# Binder mutations against S-adenosylmethionine decarboxylase proenzyme

The target is S-adenosylmethionine decarboxylase proenzyme from the TACK group.

Target sequence: MAKMKVLGRHIIAELHGCDPGLLTDLDRAIEILREAVRVSGATYLGEFHRVFEPWGGFTAIVALAESHISIHTWPEYRYAALDIFTCGETADPWRAYEYIVDAYKPERVNVTEVKRGLVKIEELLKAR

Starting binder sequence: SVMGYDFFNMDVDDKKGTLTLIAFDDEASERVSVRLSQLSPDLLEKARRQRISLREFMEEVLDYVNN

Structure prediction before any mutation:
């Protein structure tokens, strides 16, 4: 029987009913994302961020070794979009998810995980 | 468990008091729709305090609905 591997795990989460004060606090968001990276076992490489007017929502994207975490906030709707993609077997994206959700304390969460790159290990040597 | 499925989705709404879960792969499919009040108060408290992993939480929910 062919041995299968999952190349990545992709978590997409809708965080509803978050405190607008948290959704406008970019400095705190960066701290939250850095800690989420640490508890997941991923390796932090860098980040990009941008604040939007007039409500002060932001986008923050953290680059990881071969992966990323991103969050986009709309304080005017009390909403955040969370995206966590980790490759390899050592990082646990669910640990990052749990940390971030606990920090933002949404009233409602919709979370999806999709396994990415389901491949047969024997195909590795044929990659061309 | 959540680790065994190709696709997993969960919606937890504290205001409505609802939980829905869909998970599937080639072999199995799980679909759960319950009110949070139907779950053990102890389980809910552990989940709120992060004393149980998401995987453990989902296993407990699946055990509840299958019994």
């Amino acid at each position: 029987m062919a041995k299968m591997k999952v190349l990545g795990r992709h978590i997409i989460a809708e965080l509803h009913g978050c405190d607008p004060g948290l959704l406008t606090d970019l400095d705190r968001a960066i701290e939250i994302l850095r800690e989420a990276v640490r508890v997941s076992g991923a390796t932090y490489l860098g980040e990009f961020h941008r604040v939007f007017e007039p409500w002060g929502g932001f986008t923050a994207i953290v680059a990881l070794a071969e992966s990323h975490i991103s969050i986009h906030t709309w304080p005017e709707y009390r909403y955040a979009a969370l995206d966590i993609f980790t490759c390899g077997e050592t990082a646990d994206p669910w640990r990052a998810y749990e940390y971030i959700v606990d920090a933002y304390k949404p009233e409602r969460v919709n979370v999806t995980e999709v396994k990415r790159g389901l491949v047969k290990i024997e195909e590795l040597l044929k990659a061309r | 468990s959540v680790m065994g499925y190709d696709f997993f989705n969960m919606d937890v709404d504290d205001k409505k008091g609802t939980l829905t879960l869909i998970a599937f792969d080639d072999e199995a499919s799980e679909r759960v729709s319950v009110r949070l009040s139907q779950l053990s108060p102890d389980l809910l408290e552990k989940a709120r305090r992060q004393r149980i992993s998401l995987r453990e939480f989902m296993e407990e929910v699946l055990d509840y609905v299958n019994n």

All structures and outcomes here are computational predictions, untested by experiment.

1. D11M, V12I and S53R together are flagged for a predicted affinity loss. In the starting binder, D11 forms a salt bridge with target R108 and a hydrogen bond with target N110, while V12 pairs backbones with target V109 and S53 grazes target E98. The variant cannot be placed reliably. Losing D11's polar contacts is a plausible cause, but no mutation is isolated. The starting design remains the template, the best so far, on which each variant is built.

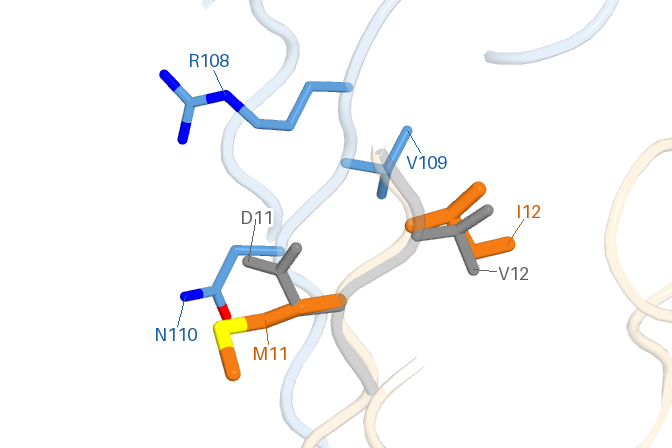
Binder mutations D11M and V12I beside target R108, V109 and N110, with old side chains gray, new ones orange and target residues blue. Throughout, dashed lines are the polar contacts of just the one model drawn; the text counts only contacts that most of the models share.

2. Y5L seems to diminish predicted affinity. Binder Y5 sits in a loop and hydrogen-bonds to target K115 through its backbone. Leucine could offer the same bond, so that contact does not explain why the variant has no dependable binding position.

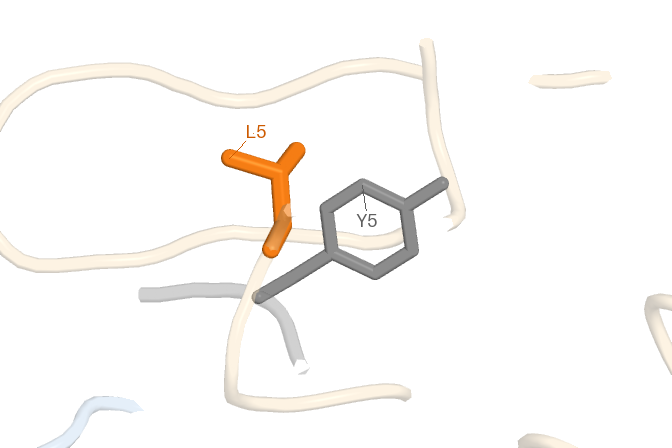
Binder mutation Y5L laid onto the template's pose, with no target residue near enough to draw.

3. The modelled interaction between the target and the K15I variant suffers. Binder loop residue K15 rests against target E107 and forms a salt bridge with it. Isoleucine cannot pair with that negative charge, which may be why the variant's placement becomes uncertain.

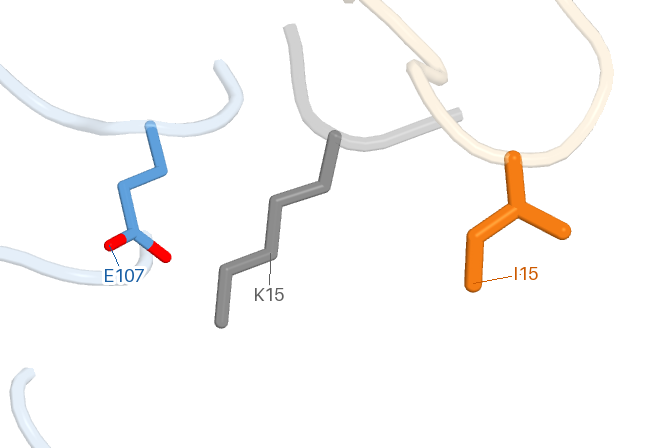
Binder mutation K15I laid onto the template's pose, beside target E107.

4. Incorporating M10R is expected to reduce affinity. M10, in the binder's first strand, meets target V111 through both backbone hydrogen bonding and side-chain packing. Charged arginine probably suits this nonpolar neighbor less well, though the modelled complex is too uncertain to show it.

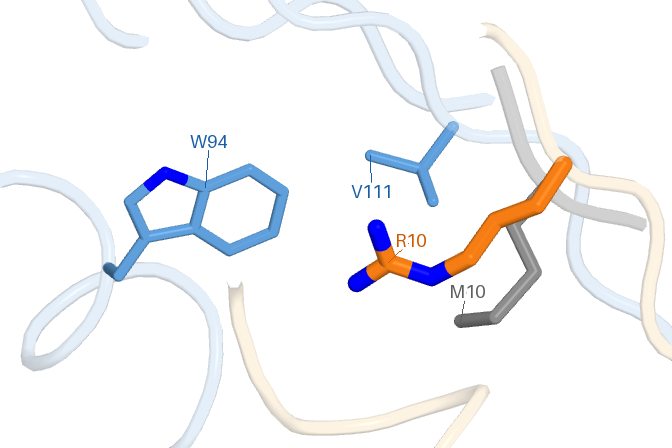
Binder mutation M10R beside target W94 and V111.

5. F7T, F8V and S53N together are flagged for a large predicted affinity gain. In the binder strand, F7 lies against target T112, and F8 against target W94 and E113. Their smaller replacements give up that packing, though V8 keeps the backbone bond to E113. Binder position 53 shifts from brushing target E98 to brushing W94. Elsewhere, binder Q50 and R51 now reach target Y97 and E98, and binder R55 forms a salt bridge with target E113. Removing bulk may let that region settle closer, but no single mutation can take the credit. This variant becomes the template.

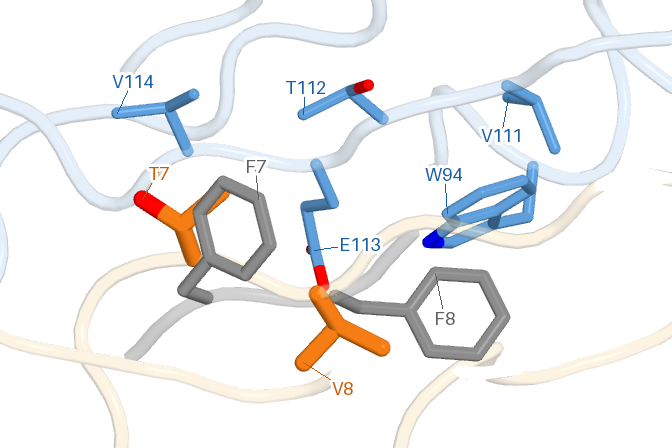
Binder mutations F8V and F7T beside target W94, V111, T112, E113 and V114.

6. R55F seems to enhance predicted affinity. In the binder's second helix, R55 pairs with target E113 but also sits near the positive target K115. Phenylalanine lies against both, suggesting that nonpolar contact without repulsion outweighs the salt bridge. Binder L54 gains contacts with target T112 and E113, and binder Y5 regains its bond to K115, while binder N9 loses one to the target V111 backbone. R55F is carried forward.

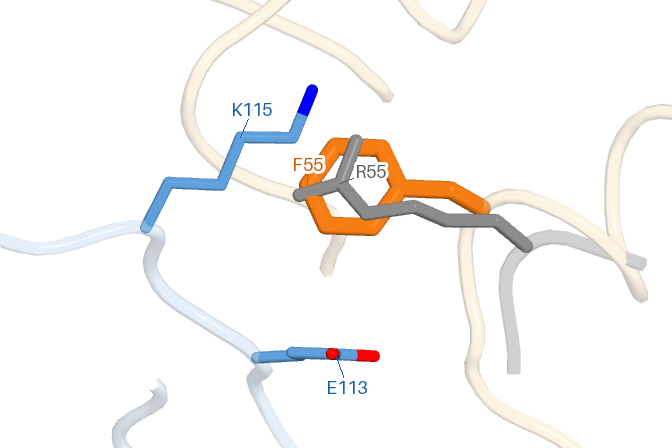
Binder mutation R55F beside target E113 and K115.

7. The modelled interaction between the target and the F55H variant suffers greatly. Histidine still contacts target E113 and K115 and even adds hydrogen bonds to E113, while binder Y5 loses its bond to K115. A larger, less polar ring may better suit the hydrocarbon stems of these charged residues. The template keeps F55.

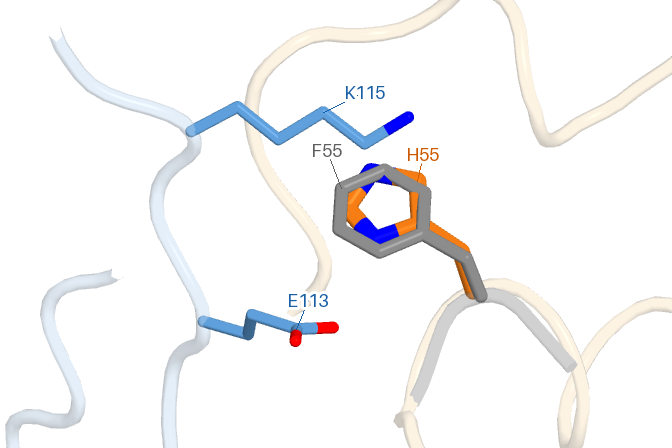
Binder mutation F55H beside target E113 and K115.

8. Incorporating D14F is expected to boost affinity. The template's loop residue D14 hardly reaches target E107, whereas F14 lies against it and pairs with its backbone. Replacing a negative charge near a glutamate with a broad packing surface plausibly helps the loop approach. D14F joins the template.

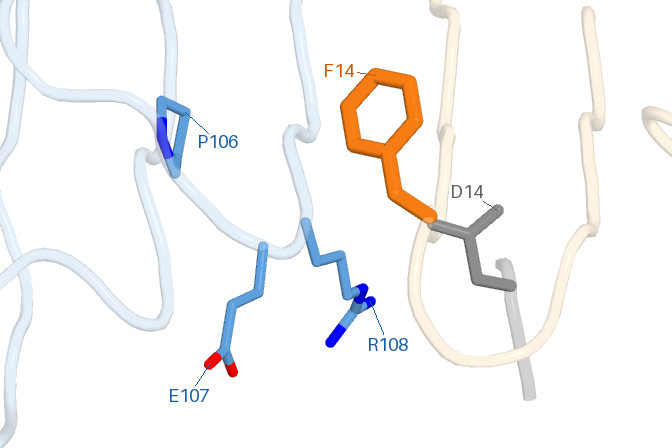
Binder mutation D14F beside target P106, E107 and R108.

9. Q50I is flagged as roughly neutral for predicted affinity. Binder loop residue Q50 touches target W94 and Y97. Isoleucine retains only W94, and binder N53 loses its own contact with that ring. These lost contacts appear dispensable, but with no clear gain the template keeps Q50.

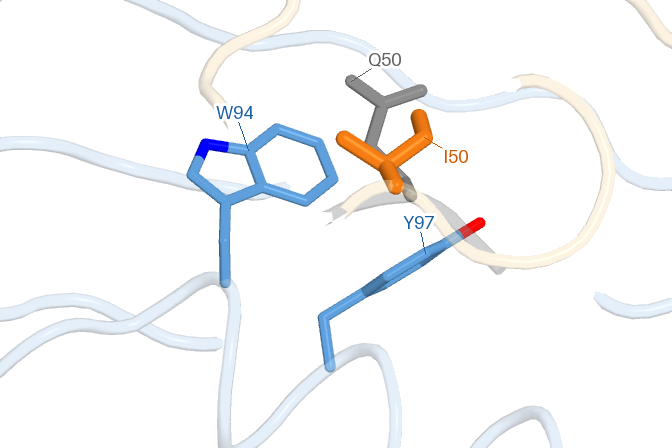
Binder mutation Q50I beside target W94 and Y97.

10. R51E seems to diminish predicted affinity sharply. Binder loop residue R51 forms a salt bridge with E98 on the target helix. Glutamate loses that pairing and ends up against the negative target D92, so the charge reversal probably exchanges attraction for repulsion. R51 stays.

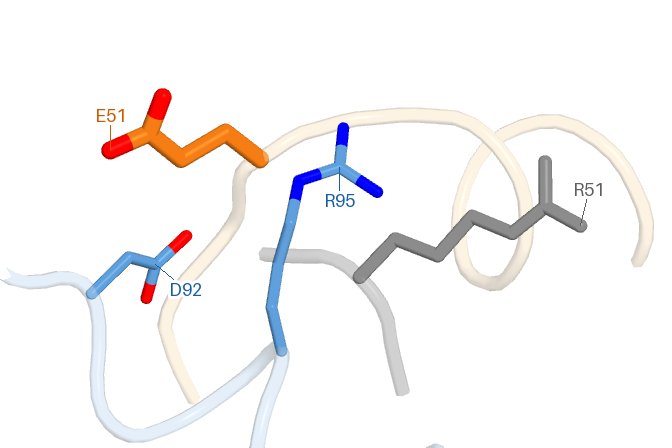
Binder mutation R51E beside target D92 and R95, with the old binder laid onto the new pose.

11. The modelled interaction between the target and the R49K variant is essentially unaffected. Binder loop residue R49 has a salt bridge to target E98, while lysine keeps only the packing. Its positive charge nearby may be enough. The template retains R49.

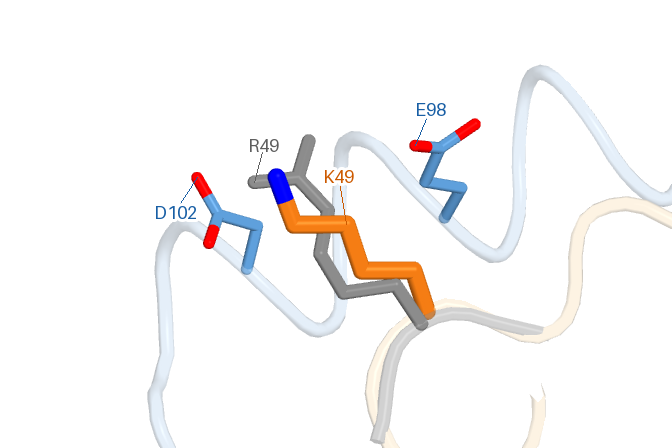
Binder mutation R49K beside target E98 and D102.

12. Incorporating F14K, R49N and L54Q is expected to reduce affinity greatly. Binder K14 keeps the backbone bond to target E107 but loses the packing, and N49 cannot form the salt bridge to target E98. Binder helix residue L54 nestles among target W94, V111, T112 and E113. Glutamine there loses T112 and adds hydrogen bonds to the target backbone. A polar amide may be costly in this partly nonpolar site, although the mutations' effects cannot be separated. None is kept.

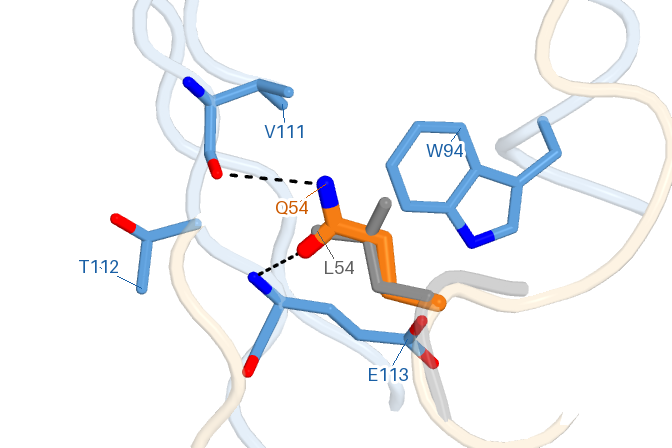
Binder mutation L54Q beside target W94, V111, T112 and E113.

13. V8G, M10R and F14L together are flagged for a large predicted affinity loss. Binder G8 loses the backbone bond to target E113, whereas R10 and L14 preserve their predecessors' contacts and R10 also reaches target W94. The binder shifts, and its M3, Y5 and D6 lose their bonds to target K115. New contacts, including a salt bridge from binder D13 to target R108, do not compensate. Flexible glycine may loosen the strand, but it is not tested alone. The template stands.

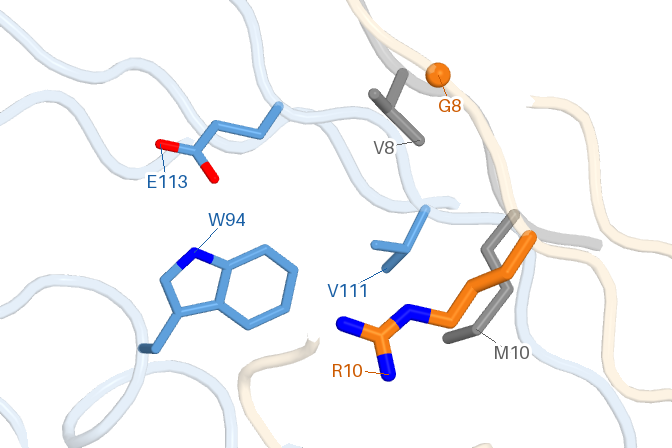
Binder mutations M10R and V8G beside target W94, V111 and E113.

14. The combination of D11I, V12I and N53F seems to diminish predicted affinity sharply. Binder I11 touches target N110 but forfeits the hydrogen bond to it and the salt bridge to target R108. I12 keeps its backbone pairing with target V109. Binder position 53 moves from target W94 to E113, and binder R49 loses its salt bridge. Either lost charge pair could contribute, and the template is unchanged.

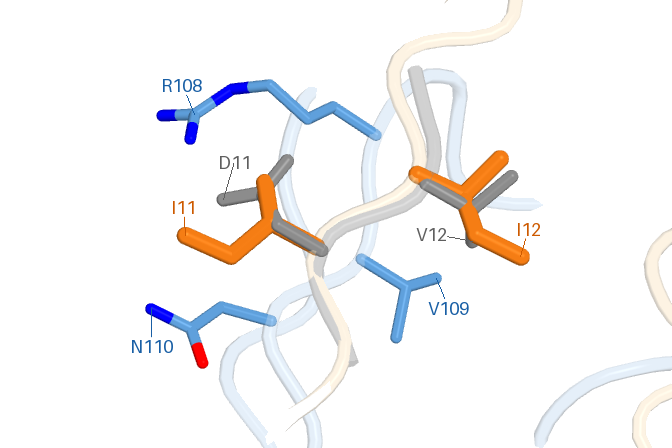
Binder mutations D11I and V12I beside target R108, V109 and N110.

15. The modelled interaction between the target and the F55Q variant suffers. Glutamine only skims target E113 and K115, where phenylalanine rests against both, and binder L54 loses its backbone bond to E113. This again suggests that broad nonpolar contact matters here, and F55 stays.

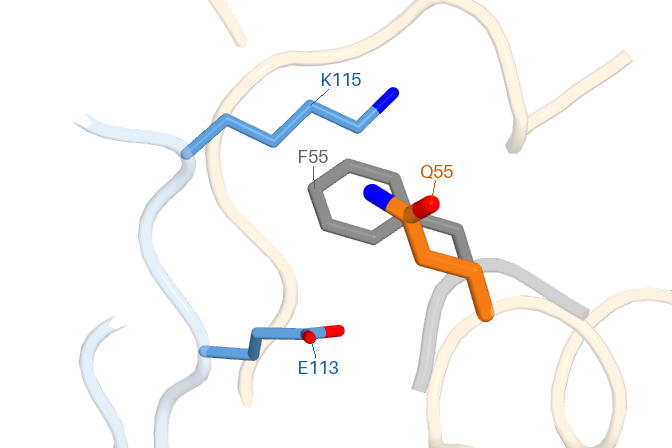
Binder mutation F55Q beside target E113 and K115.

16. Incorporating N53S is expected to boost affinity. Binder N53 leans on target W94, while serine makes only glancing contact with W94 and E113, so the contacts do not explain the gain. Because this restores the starting residue, the improvement in variant 5 likely comes from F7T, F8V or both. N53S enters the template.

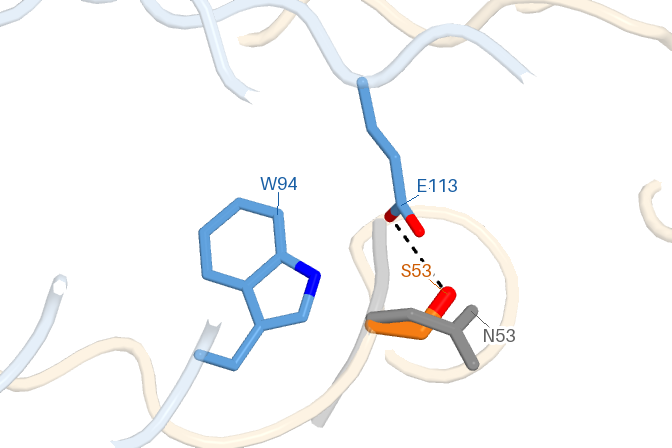
Binder mutation N53S beside target W94 and E113.

17. F55H, now on the template carrying S53, seems to diminish predicted affinity. Histidine keeps phenylalanine's contact with target K115 but loses E113, and binder Y5 again loses its bond to K115. The preference for phenylalanine holds on both templates, so F55 remains.

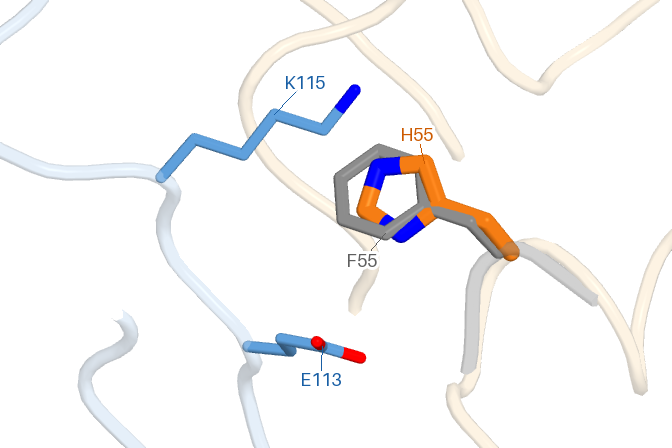
Binder mutation F55H beside target E113 and K115.

18. The modelled interaction between the target and the variant with N9D, D13S and R49A suffers greatly. Binder D9 still hydrogen-bonds to target N110 and T112 but lacks the bond that N9 makes to the target V111 backbone in this template, perhaps because aspartate has no side-chain donor. Binder S13 still touches target R108, while A49 gives up the salt bridge to target E98. Binder D11 also loses its bond to N110. The loss cannot be assigned to one mutation, and none is kept.

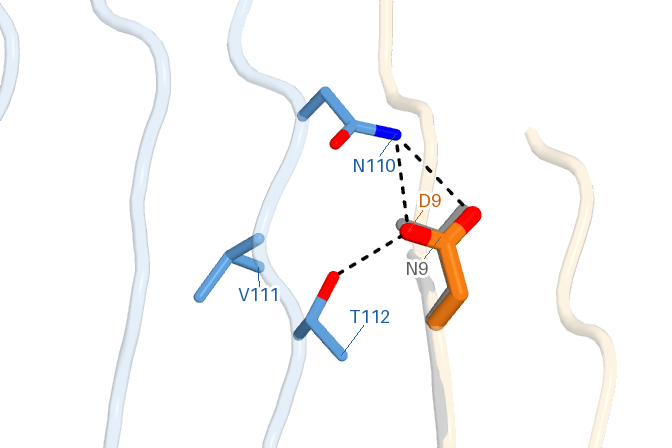
Binder mutation N9D beside target N110, V111 and T112.

The best design overall is variant 16, which carries F7T, F8V, D14F and R55F. It has a confidently modelled interface and is predicted to bind far better than the start.

Final binder sequence: SVMGYDTVNMDVDFKKGTLTLIAFDDEASERVSVRLSQLSPDLLEKARRQRISLFEFMEEVLDYVNN

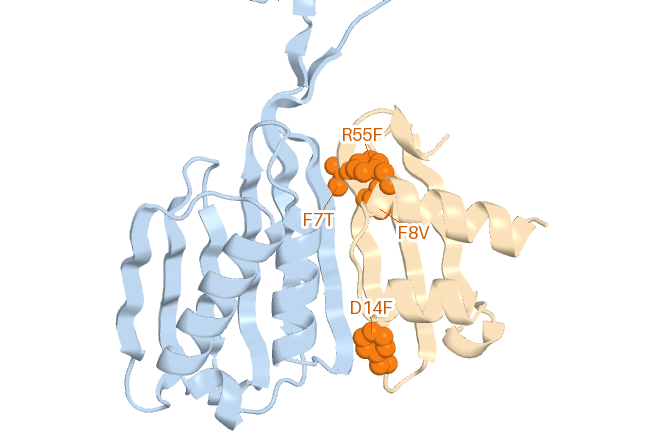
The whole final complex, with the target pale blue, the binder pale orange and side chains that differ from the start as orange spheres.

The predictions favor a binder strand and flanking loops that pair backbones with target E107, V109, V111, E113 and K115. Along that binder stretch, they prefer threonine and valine at positions 7 and 8 to a pair of phenylalanines, along with tyrosine at 5, nonpolar methionine at 10, phenylalanine at 14 and positive lysine at 15. Binder N9 and D11 supply polar contacts to target N110, T112 and R108, though the evidence for keeping them comes only from combined mutations.

In the binder's other contact region, the predictions favor positive side chains at 49 and 51 facing target E98, a small serine at 53, phenylalanine at 55 against target E113 and K115, and probably leucine at 54 beside target W94. Binder position 50 accepts glutamine or isoleucine. They disfavor arginine at 10, a negative charge at 51, polar or charged residues at 55 and, less certainly, glycine at 8.